Reshaping an antibody Fv against a winged helix-turn-helix protein

An arginine on one helix of the target, a turn away from a glutamate, marked the site explored here. The target was a winged helix-turn-helix domain-containing protein from Snodgrassella, possibly just one domain of it, and the binder was an antibody Fv. Every structure and every verdict on binding came from computation, not measurement.

Target sequence: MTTKAAQTIQILEYMRAGNSITPIEALQLFGCMRLGARIYDLKQDGHVINTLMVKDEKSGVRYARYSLASLD

Starting design: VH: DVQLQESGPSLVKPSQTLSLTCSVTGDSVSRGRWSWIRKFPGNRLEYMGYVTNKGRAYYNPSLKSRISITRDTSKNQYYLDLNSVTTEDTATYYCANISLEYWGQGTLVTVSA VL: DIVLTQSPATLSVTPGNSVSLSCRASQSIKRYLHWYQQKSHESPRLLIKYSDFLASGIPSRFRGRGRGTRFRLSINSVETEDFGMYFCQQDLRDPWTFGGGTKLEIK

The predicted pose of the binder on its target:
């Protein structure tokens, strides 16, 4: 299993457990420097993923927070 | 660490509602997604559906008009209700987490007059 | 619905020998194929997730492979505790489905 495949699985399982995830969390938890690419891979598999754009008030930096969509 | 346990009646009459409870320890029902699965005589497994952390549910289309999966976060439990049962619903019923890694012990429910 | 077809239905083996079990999907499920063992009067036990990732606490004599529509579970040097039912399961497409199982029994 490749490092990218393992990271994709880890991110999917993390979100299935009810968590959302940001780029810095993906780096800290799973060593993933390219969360957007892993999310793209998951979307290509057909997963429905919510993206919430967040702005850090102190730095002004904008980043994405991803989660699995509620289904029904 | 995560444990699930089914409880409920072992005998249900045709046309009644089958109601089961899954008690969860070692994790919170308010997080993630929680499944029901059944195994028919003859070793056929069927995924029935799940309930989400937001209280919404997915149901297998084969059961959609008859099934309800709900949760009670204060009791750390989730539930299966299957309406209008027939003898074809006789099976061992399991609760499990979404990844199907942690399973309850299973409870046999017989539908018989 | 995605149909998972397992073969053979029954596989007889002498302990110490190796076996390979097959699961075929009716359409591509990429790597979203999982393997379970179920012994009499027990709950299913997750063995392999995502085709080839060994689940926690599972002996390394179990190995999975495959992608797309064709998957195999290998058991190297079968032990007496390995006899029982084996199921494949997919979670890529709704509804999630199980294979019909392979019974592994003593020869």
């Amino acid at each position: 299993m490749t490092t990218k495949a393992a990271q994709t699985i880890q991110i999917l399982e993390y979100m299935r457990a009810g968590n959302s995830i940001t780029p810095i969390e993906a780096l800290q938890l799973f060593g993933c420097m390219r969360l957007g690419a892993r999310i793209y891979d998951l979307k290509q598999d057909g997963h429905v993923i919510n993206t919430l754009m967040v702005k850090d008030e102190k730095s002004g930096v904008r980043y994405a927070r991803y989660s699995l969509a509620s289904l029904d | 660490d995560v444990q699930l346990q089914e409880s409920g009646p072992s005998l249900v009459k045709p046309s009644q509602t089958l109601s089961l409870t899954c008690s969860v320890t070692g994790d919170s029902v308010s997080r993630g997604r929680w499944s029901w699965i059944r195994k028919f005589p003859g070793n056929r497994l069927e995924y029935m559906g799940y309930v989400t952390n937001k209280g919404r549910a997915y149901y297998n289309p084969s059961l959609k008009s008859r099934i309800s999966i709900t949760r009670d976060t204060s009791k750390n439990q989730y539930y299966l209700d299957l309406n209008s049962v027939t003898t074809e619903d006789t099976a061992t019923y399991y609760c499990a987490n979404i990844s199907l890694e942690y399973w309850g012990q299973g409870t046999l429910v017989t539908v018989s007059a | 619905d995605i149909v998972l077809t397992q073969s053979p239905a029954t596989l007889s083996v002498t302990p110490g020998n190796s076996v390979s079990l097959s699961c075929r999907a009716s359409q591509s499920i990429k790597r979203y194929l999982h393997w379970y063992q179920q012994k009499s009067h027990e709950s299913p036990r997750l063995l392999i997730k995502y085709s080839d990732f060994l689940a926690s606490g599972i002996p390394s004599r179990f190995r999975g492979r495959g992608r797309g529509t064709r998957f195999r579970l290998s058991i190297n040097s079968v032990e007496t505790e390995d006899f029982g039912m084996y199921f494949c399961q997919q979670d890529l497409r709704d509804p999630w489905t199980f294979g019909g199982g392979t019974k592994l029994e003593i020869k």

Binder residues are labelled VH or VL and numbered sequentially along each chain, not by an antibody scheme. Residues without a chain label belong to the target.

In the starting model that arginine, R16, formed a salt bridge with VL D91 and lay against VH I98. VL Y50 covered the helical residues I9, L12 and E13, while VL K30 and VL Y32 met a second patch around D45. Each trial altered the best design so far, called the template, and was compared with it.

In trial 1, VL K30H left computed affinity about where it was. The CDR-L1 lysine had formed a salt bridge with D45 and a hydrogen bond to the Q44 backbone, whereas histidine simply rested against D45. Either those bonds were dispensable, or new contacts from VH R33 to L71 and VL Y50 to E13 compensated. The lysine stayed.

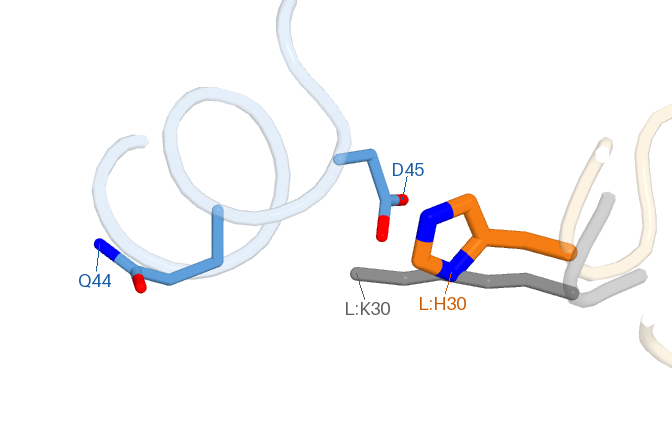
VL K30H beside target Q44 and D45, with the old side chain in gray, the new one in orange and target residues in blue. The close-ups each come from a single predicted structure, whose polar contacts are dashed; the text counts only contacts that most of the models share.

Introduced in trial 2, VH R56T was a neutral change for predicted binding and was not kept. This CDR-H2 arginine had only grazed L71 and D72, and threonine still grazed D72, so there was probably little to lose.

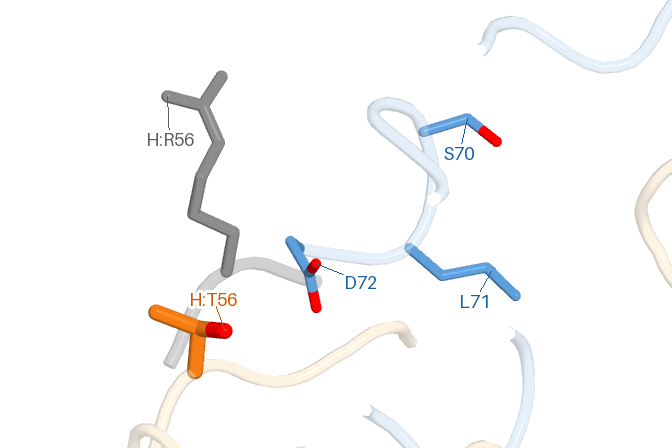
VH R56T with target S70, L71 and D72.

Trial 3 combined VH G32R, VH I98M, VL D91Y and VL L92I, and modelled affinity was greatly diminished versus the template. The original residues had supplied, respectively, a backbone hydrogen bond with A17, packing against R16, the salt bridge to R16 and packing against D45. The variant could not be placed reliably on the target, so its contacts offered no explanation and no single change could be blamed.

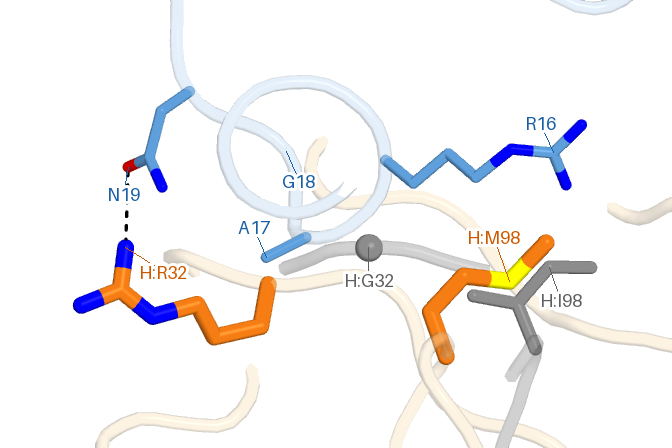
VH G32R and VH I98M with target R16, A17, G18 and N19.

In trial 4, the sequence containing VH G32Q, VH R33I, VH Y58L and VL Y32I was predicted to bind far more loosely. VL Y32 had lain against L12, D45 and H47 and hydrogen-bonded to the last two. Isoleucine, with neither ring nor hydroxyl, only brushed D45 and H47. The VL K30 salt bridge disappeared too, and VH Q32 lacked glycine's backbone bond to A17.

VH I33 gained packing against A17, G18 and L71, and VH L58 just reached S70, but these and other new contacts evidently fell short. Losing the tyrosine was a plausible cause, though this trial did not isolate it.

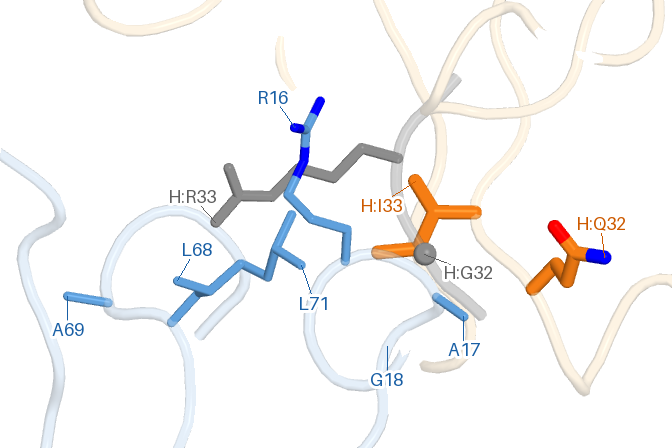
VH R33I and VH G32Q with target residues including R16, A17, G18 and L71.

Compared with the template, the binder carrying VH A57V in trial 5 showed essentially no change in predicted affinity. The CDR-H2 alanine had made only glancing contact with L71, and valine made no lasting contact, suggesting a peripheral position. The starting design remained the template.

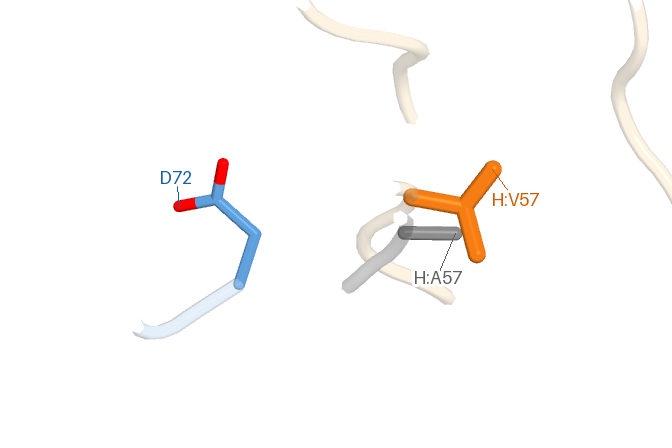
VH A57V with target D72.

Following VH T52D, VL F53M, VL D91T and VL D94L in trial 6, predicted affinity increased. In CDR-L3, VL D94 had had no stable partner, whereas leucine settled against L71 and D72, a reasonable exchange beside a hydrophobic residue and an acidic one. The flexible VL M53 kept phenylalanine's contact with M1 and also reached I9. VL T91 replaced the salt bridge to R16 with hydrogen bonds from its backbone and side chain.

VH residue 52 had no consistent contact before or after, but VH R33 gained hydrogen bonds to the backbone of M15 and R16. The credit belonged to the group, and all four changes entered the template.

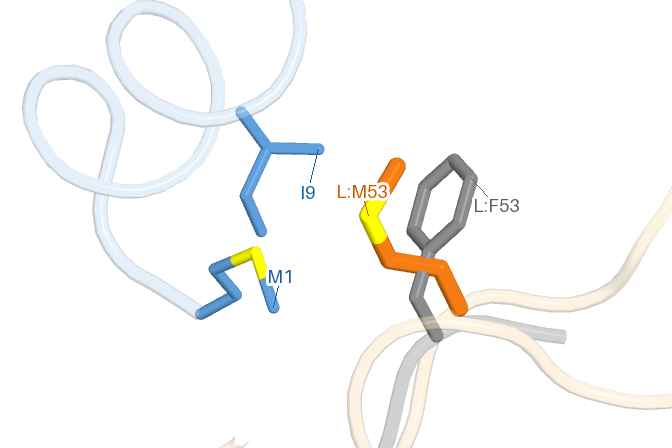
VL F53M with target M1 and I9.

In silico, trial 7's VH I98L, VL K49L, VL T91S and VL L92Q lowered affinity sharply. VL K49 had formed a salt bridge with E13 and VL T91 had bonded to R16, while the other two touched the target only lightly. No dependable complex emerged for the variant. Removing the charge partner of E13 may have mattered, but that remained a guess.

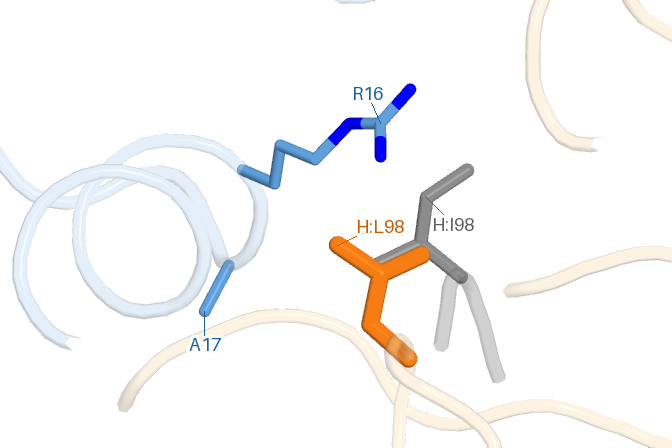
VH I98L with target R16 and A17.

Introduced together in trial 8, VH R31K, VH G32S, VH Y50Q and VH D52P were neutral for modelled binding. Serine, like glycine before it, bonded to the A17 backbone. Glutamine sat more closely against L71 than tyrosine had, lysine skimmed A17, and proline found no partner. VH N53 gained contacts with G18, while the bonds from VH R33 to M15 and VL Y50 to R16 were lost. Gains and losses may have cancelled, and the set was not adopted.

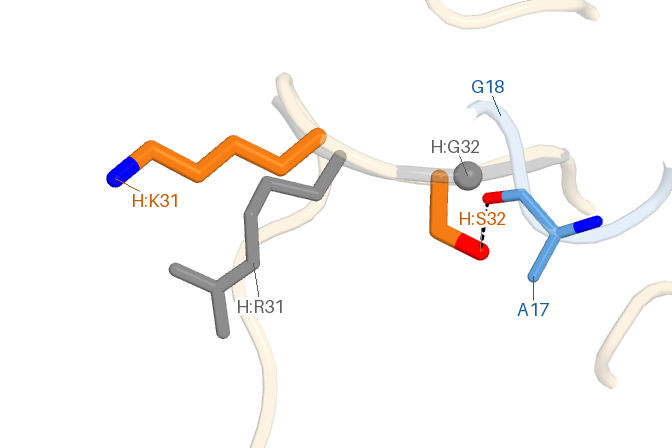
VH G32S and VH R31K with target A17 and G18.

With VL Y50Q in trial 9, computed affinity fell far below the template's. The CDR-L2 tyrosine had spread across I9, L12 and E13 and hydrogen-bonded to R16, but glutamine retained only the I9 contact. Since glutamine can also form hydrogen bonds, the result suggested that this helical face needed the broad surface of a ring.

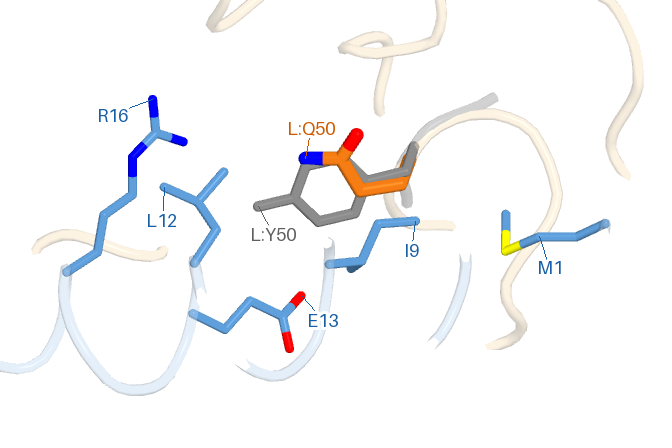
VL Y50Q with target I9, L12, E13 and R16.

The sequence containing VH R33Y, in trial 10, was expected to bind much more loosely. The CDR-H1 arginine had hydrogen-bonded to the backbone of M15 and R16. Its flexible side chain offers several donors to backbone carbonyls, which tyrosine's single hydroxyl probably could not replace. The variant yielded no trustworthy structure in which to check this.

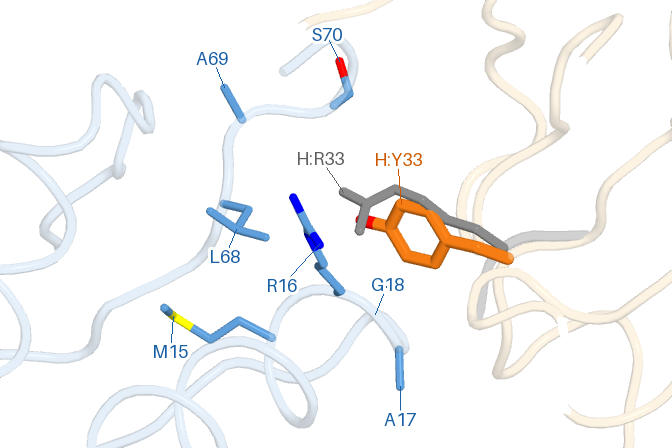
VH R33Y, laid onto the earlier design's pose, with target residues including M15, R16 and A17.

Relative to the template, the binder carrying VL K30E in trial 11 showed a loss of predicted affinity. A lysine that had paired with D45 and bonded to the Q44 backbone became a negative charge close to D45. VL Y50 also lost its contacts with L12 and R16. Because histidine had been tolerated here, repulsion seemed a better explanation than the missing salt bridge alone.

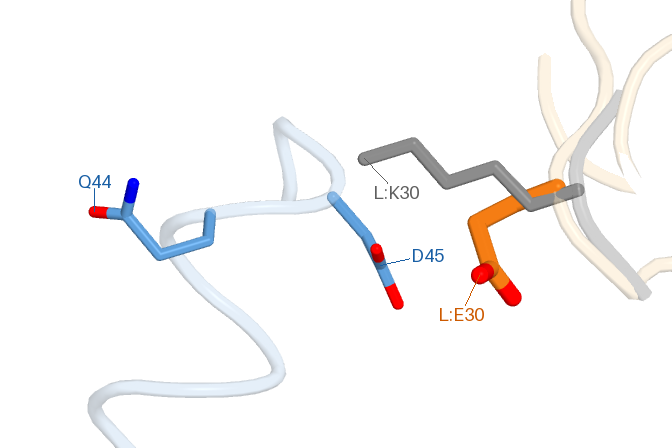
VL K30E with target Q44 and D45.

Following VL Y50W in trial 12, modelled affinity rose. Tryptophan preserved the packing across I9, L12 and E13 and hydrogen-bonded to E13, where tyrosine had bonded to R16. VL R93 also gained a bond to the D45 backbone. Alongside the glutamine result, this pointed to a preference for a large aromatic surface. The change joined the template.

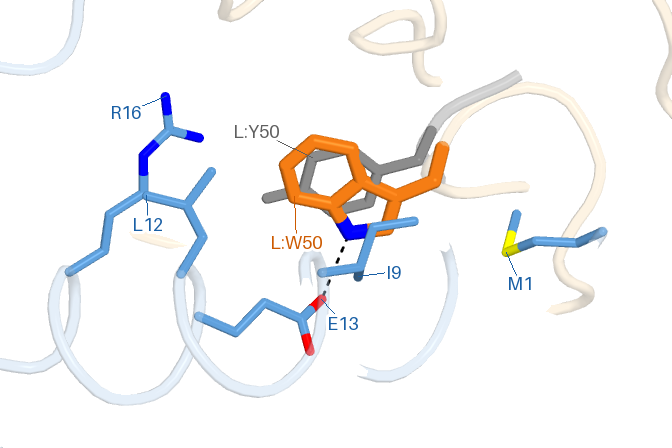
VL Y50W with target I9, L12, E13 and R16.

In trial 13, VH I98Q raised affinity in silico. By then the CDR-H3 isoleucine lay against L71. Glutamine instead hydrogen-bonded to both the backbone and side chain of E13 and rested on A17, so its amide probably satisfied polar groups that a hydrocarbon could not. VH R33 rearranged too, giving up M15 and L71 to bond to the D72 backbone and lie against R16, despite their like charges. This change was carried forward.

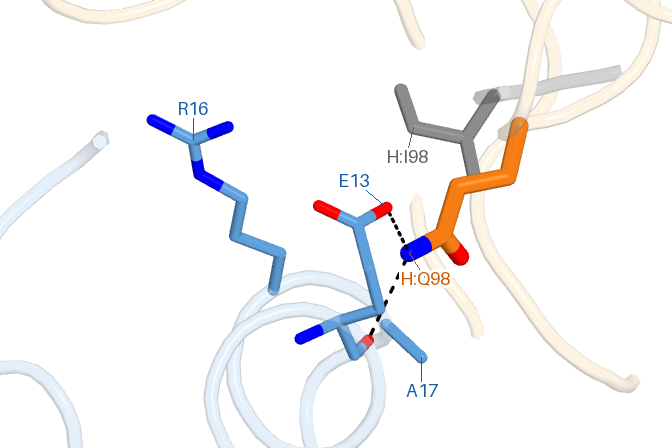
VH I98Q with target E13, R16 and A17, the old binder laid onto the new pose.

Introduced in trial 14, VL M53I made little difference to predicted binding. Both hydrophobic side chains leaned on M1, apparently doing the same job, although VL W50 lost its packing against E13. The template kept methionine.

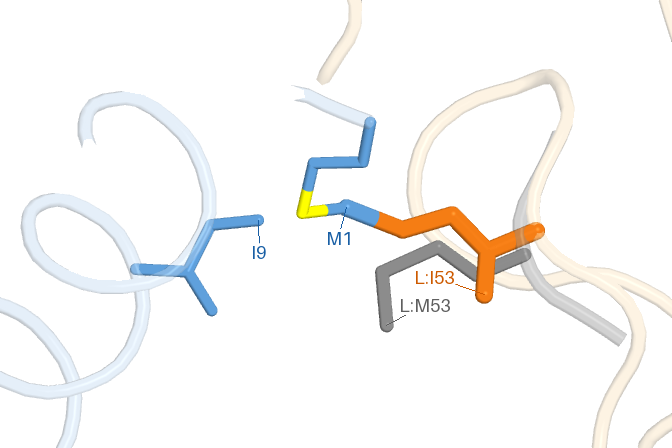
VL M53I with target M1 and I9.

With VH G32K in trial 15, the template's computed affinity was retained. Glycine now only brushed A17, and lysine did no more. There seemed to be room for a long side chain but no reward for one, so glycine stayed.

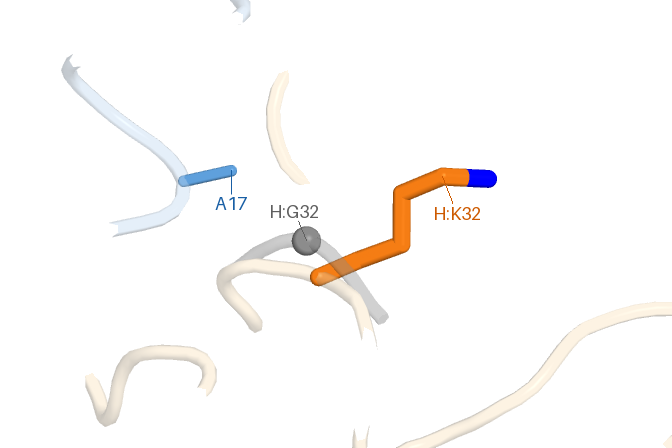
VH G32K with target A17.

In trial 16, the sequence containing VL Y32P was predicted to bind far less tightly. Tyrosine's packing against L12, D45 and H47 and its hydrogen bonds to D45 and H47 gave way to a faint contact with H47. This single change supported the suspicion from trial 4, although proline might also have distorted CDR-L1.

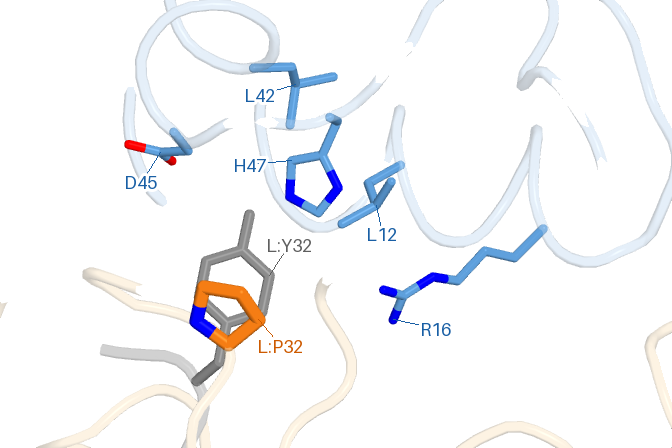
VL Y32P with target residues including L12, D45 and H47.

Against the template, the binder carrying VH R33E, VH D52S, VL Y32L and VL D52N in trial 17 showed a large loss of modelled affinity. It sat differently on the target. VH E33 lost arginine's bonds to R16 and D72 and ended up near the like-charged D45, while VL L32 left tyrosine's site for F30. Both replaced aspartates had made only marginal contacts. The arginine and tyrosine were the likelier causes, since replacing either alone had been costly.

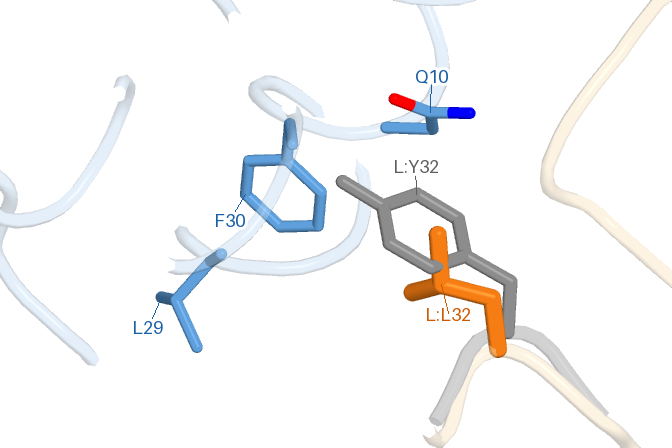
VL Y32L with target Q10, L29 and F30, the old binder laid onto the new pose.

Following VL D52N alone in trial 18, predicted affinity was maintained. Aspartate and asparagine each just skimmed M1, making this change an unlikely cause of the previous loss. It was not kept.

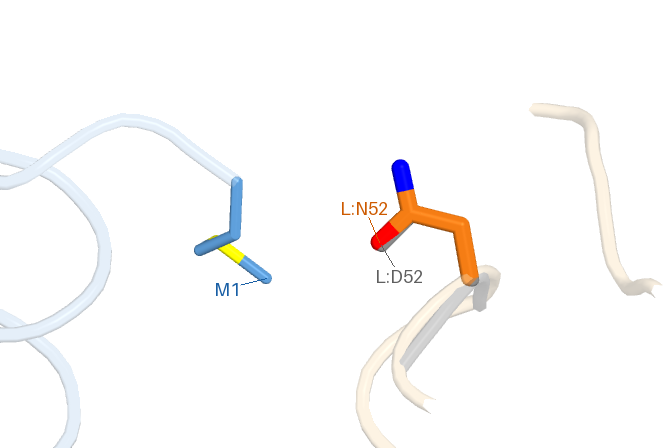
VL D52N with target M1.

The best design was therefore the template from trial 13, predicted to bind far better than the start. It carried VH T52D, VH I98Q, VL Y50W, VL F53M, VL D91T and VL D94L.

Final design: VH: DVQLQESGPSLVKPSQTLSLTCSVTGDSVSRGRWSWIRKFPGNRLEYMGYVDNKGRAYYNPSLKSRISITRDTSKNQYYLDLNSVTTEDTATYYCANQSLEYWGQGTLVTVSA VL: DIVLTQSPATLSVTPGNSVSLSCRASQSIKRYLHWYQQKSHESPRLLIKWSDMLASGIPSRFRGRGRGTRFRLSINSVETEDFGMYFCQQTLRLPWTFGGGTKLEIK

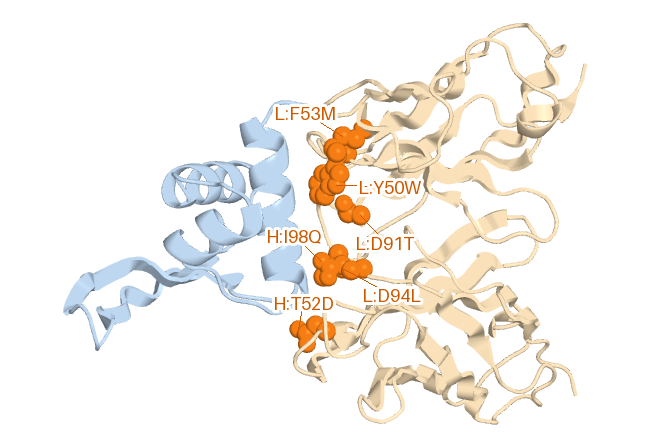
The final complex, with the target in pale blue, the binder in pale orange and side chains that differ from the start as orange spheres.

The predictions favored a binder with three anchors: tyrosine at VL 32 to pack against L12 and bond to D45 and H47, a large aromatic at VL 50, preferably tryptophan, over I9 and E13, and arginine at VH 33 to engage the backbone around R16. They also favored glutamine at VH 98 as a polar partner for E13. Threonine at VL 91 facing R16, leucine at VL 94 against L71 and D72, and methionine at VL 53 on M1 were supported only as part of a group, and isoleucine served equally well at VL 53.

VH 32, VH 56, VH 57 and VL 52 tolerated the single changes tried but offered no predicted gain. The models argued against a negative charge at VL 30 beside D45, against removing either aromatic anchor, and against replacing VH R33.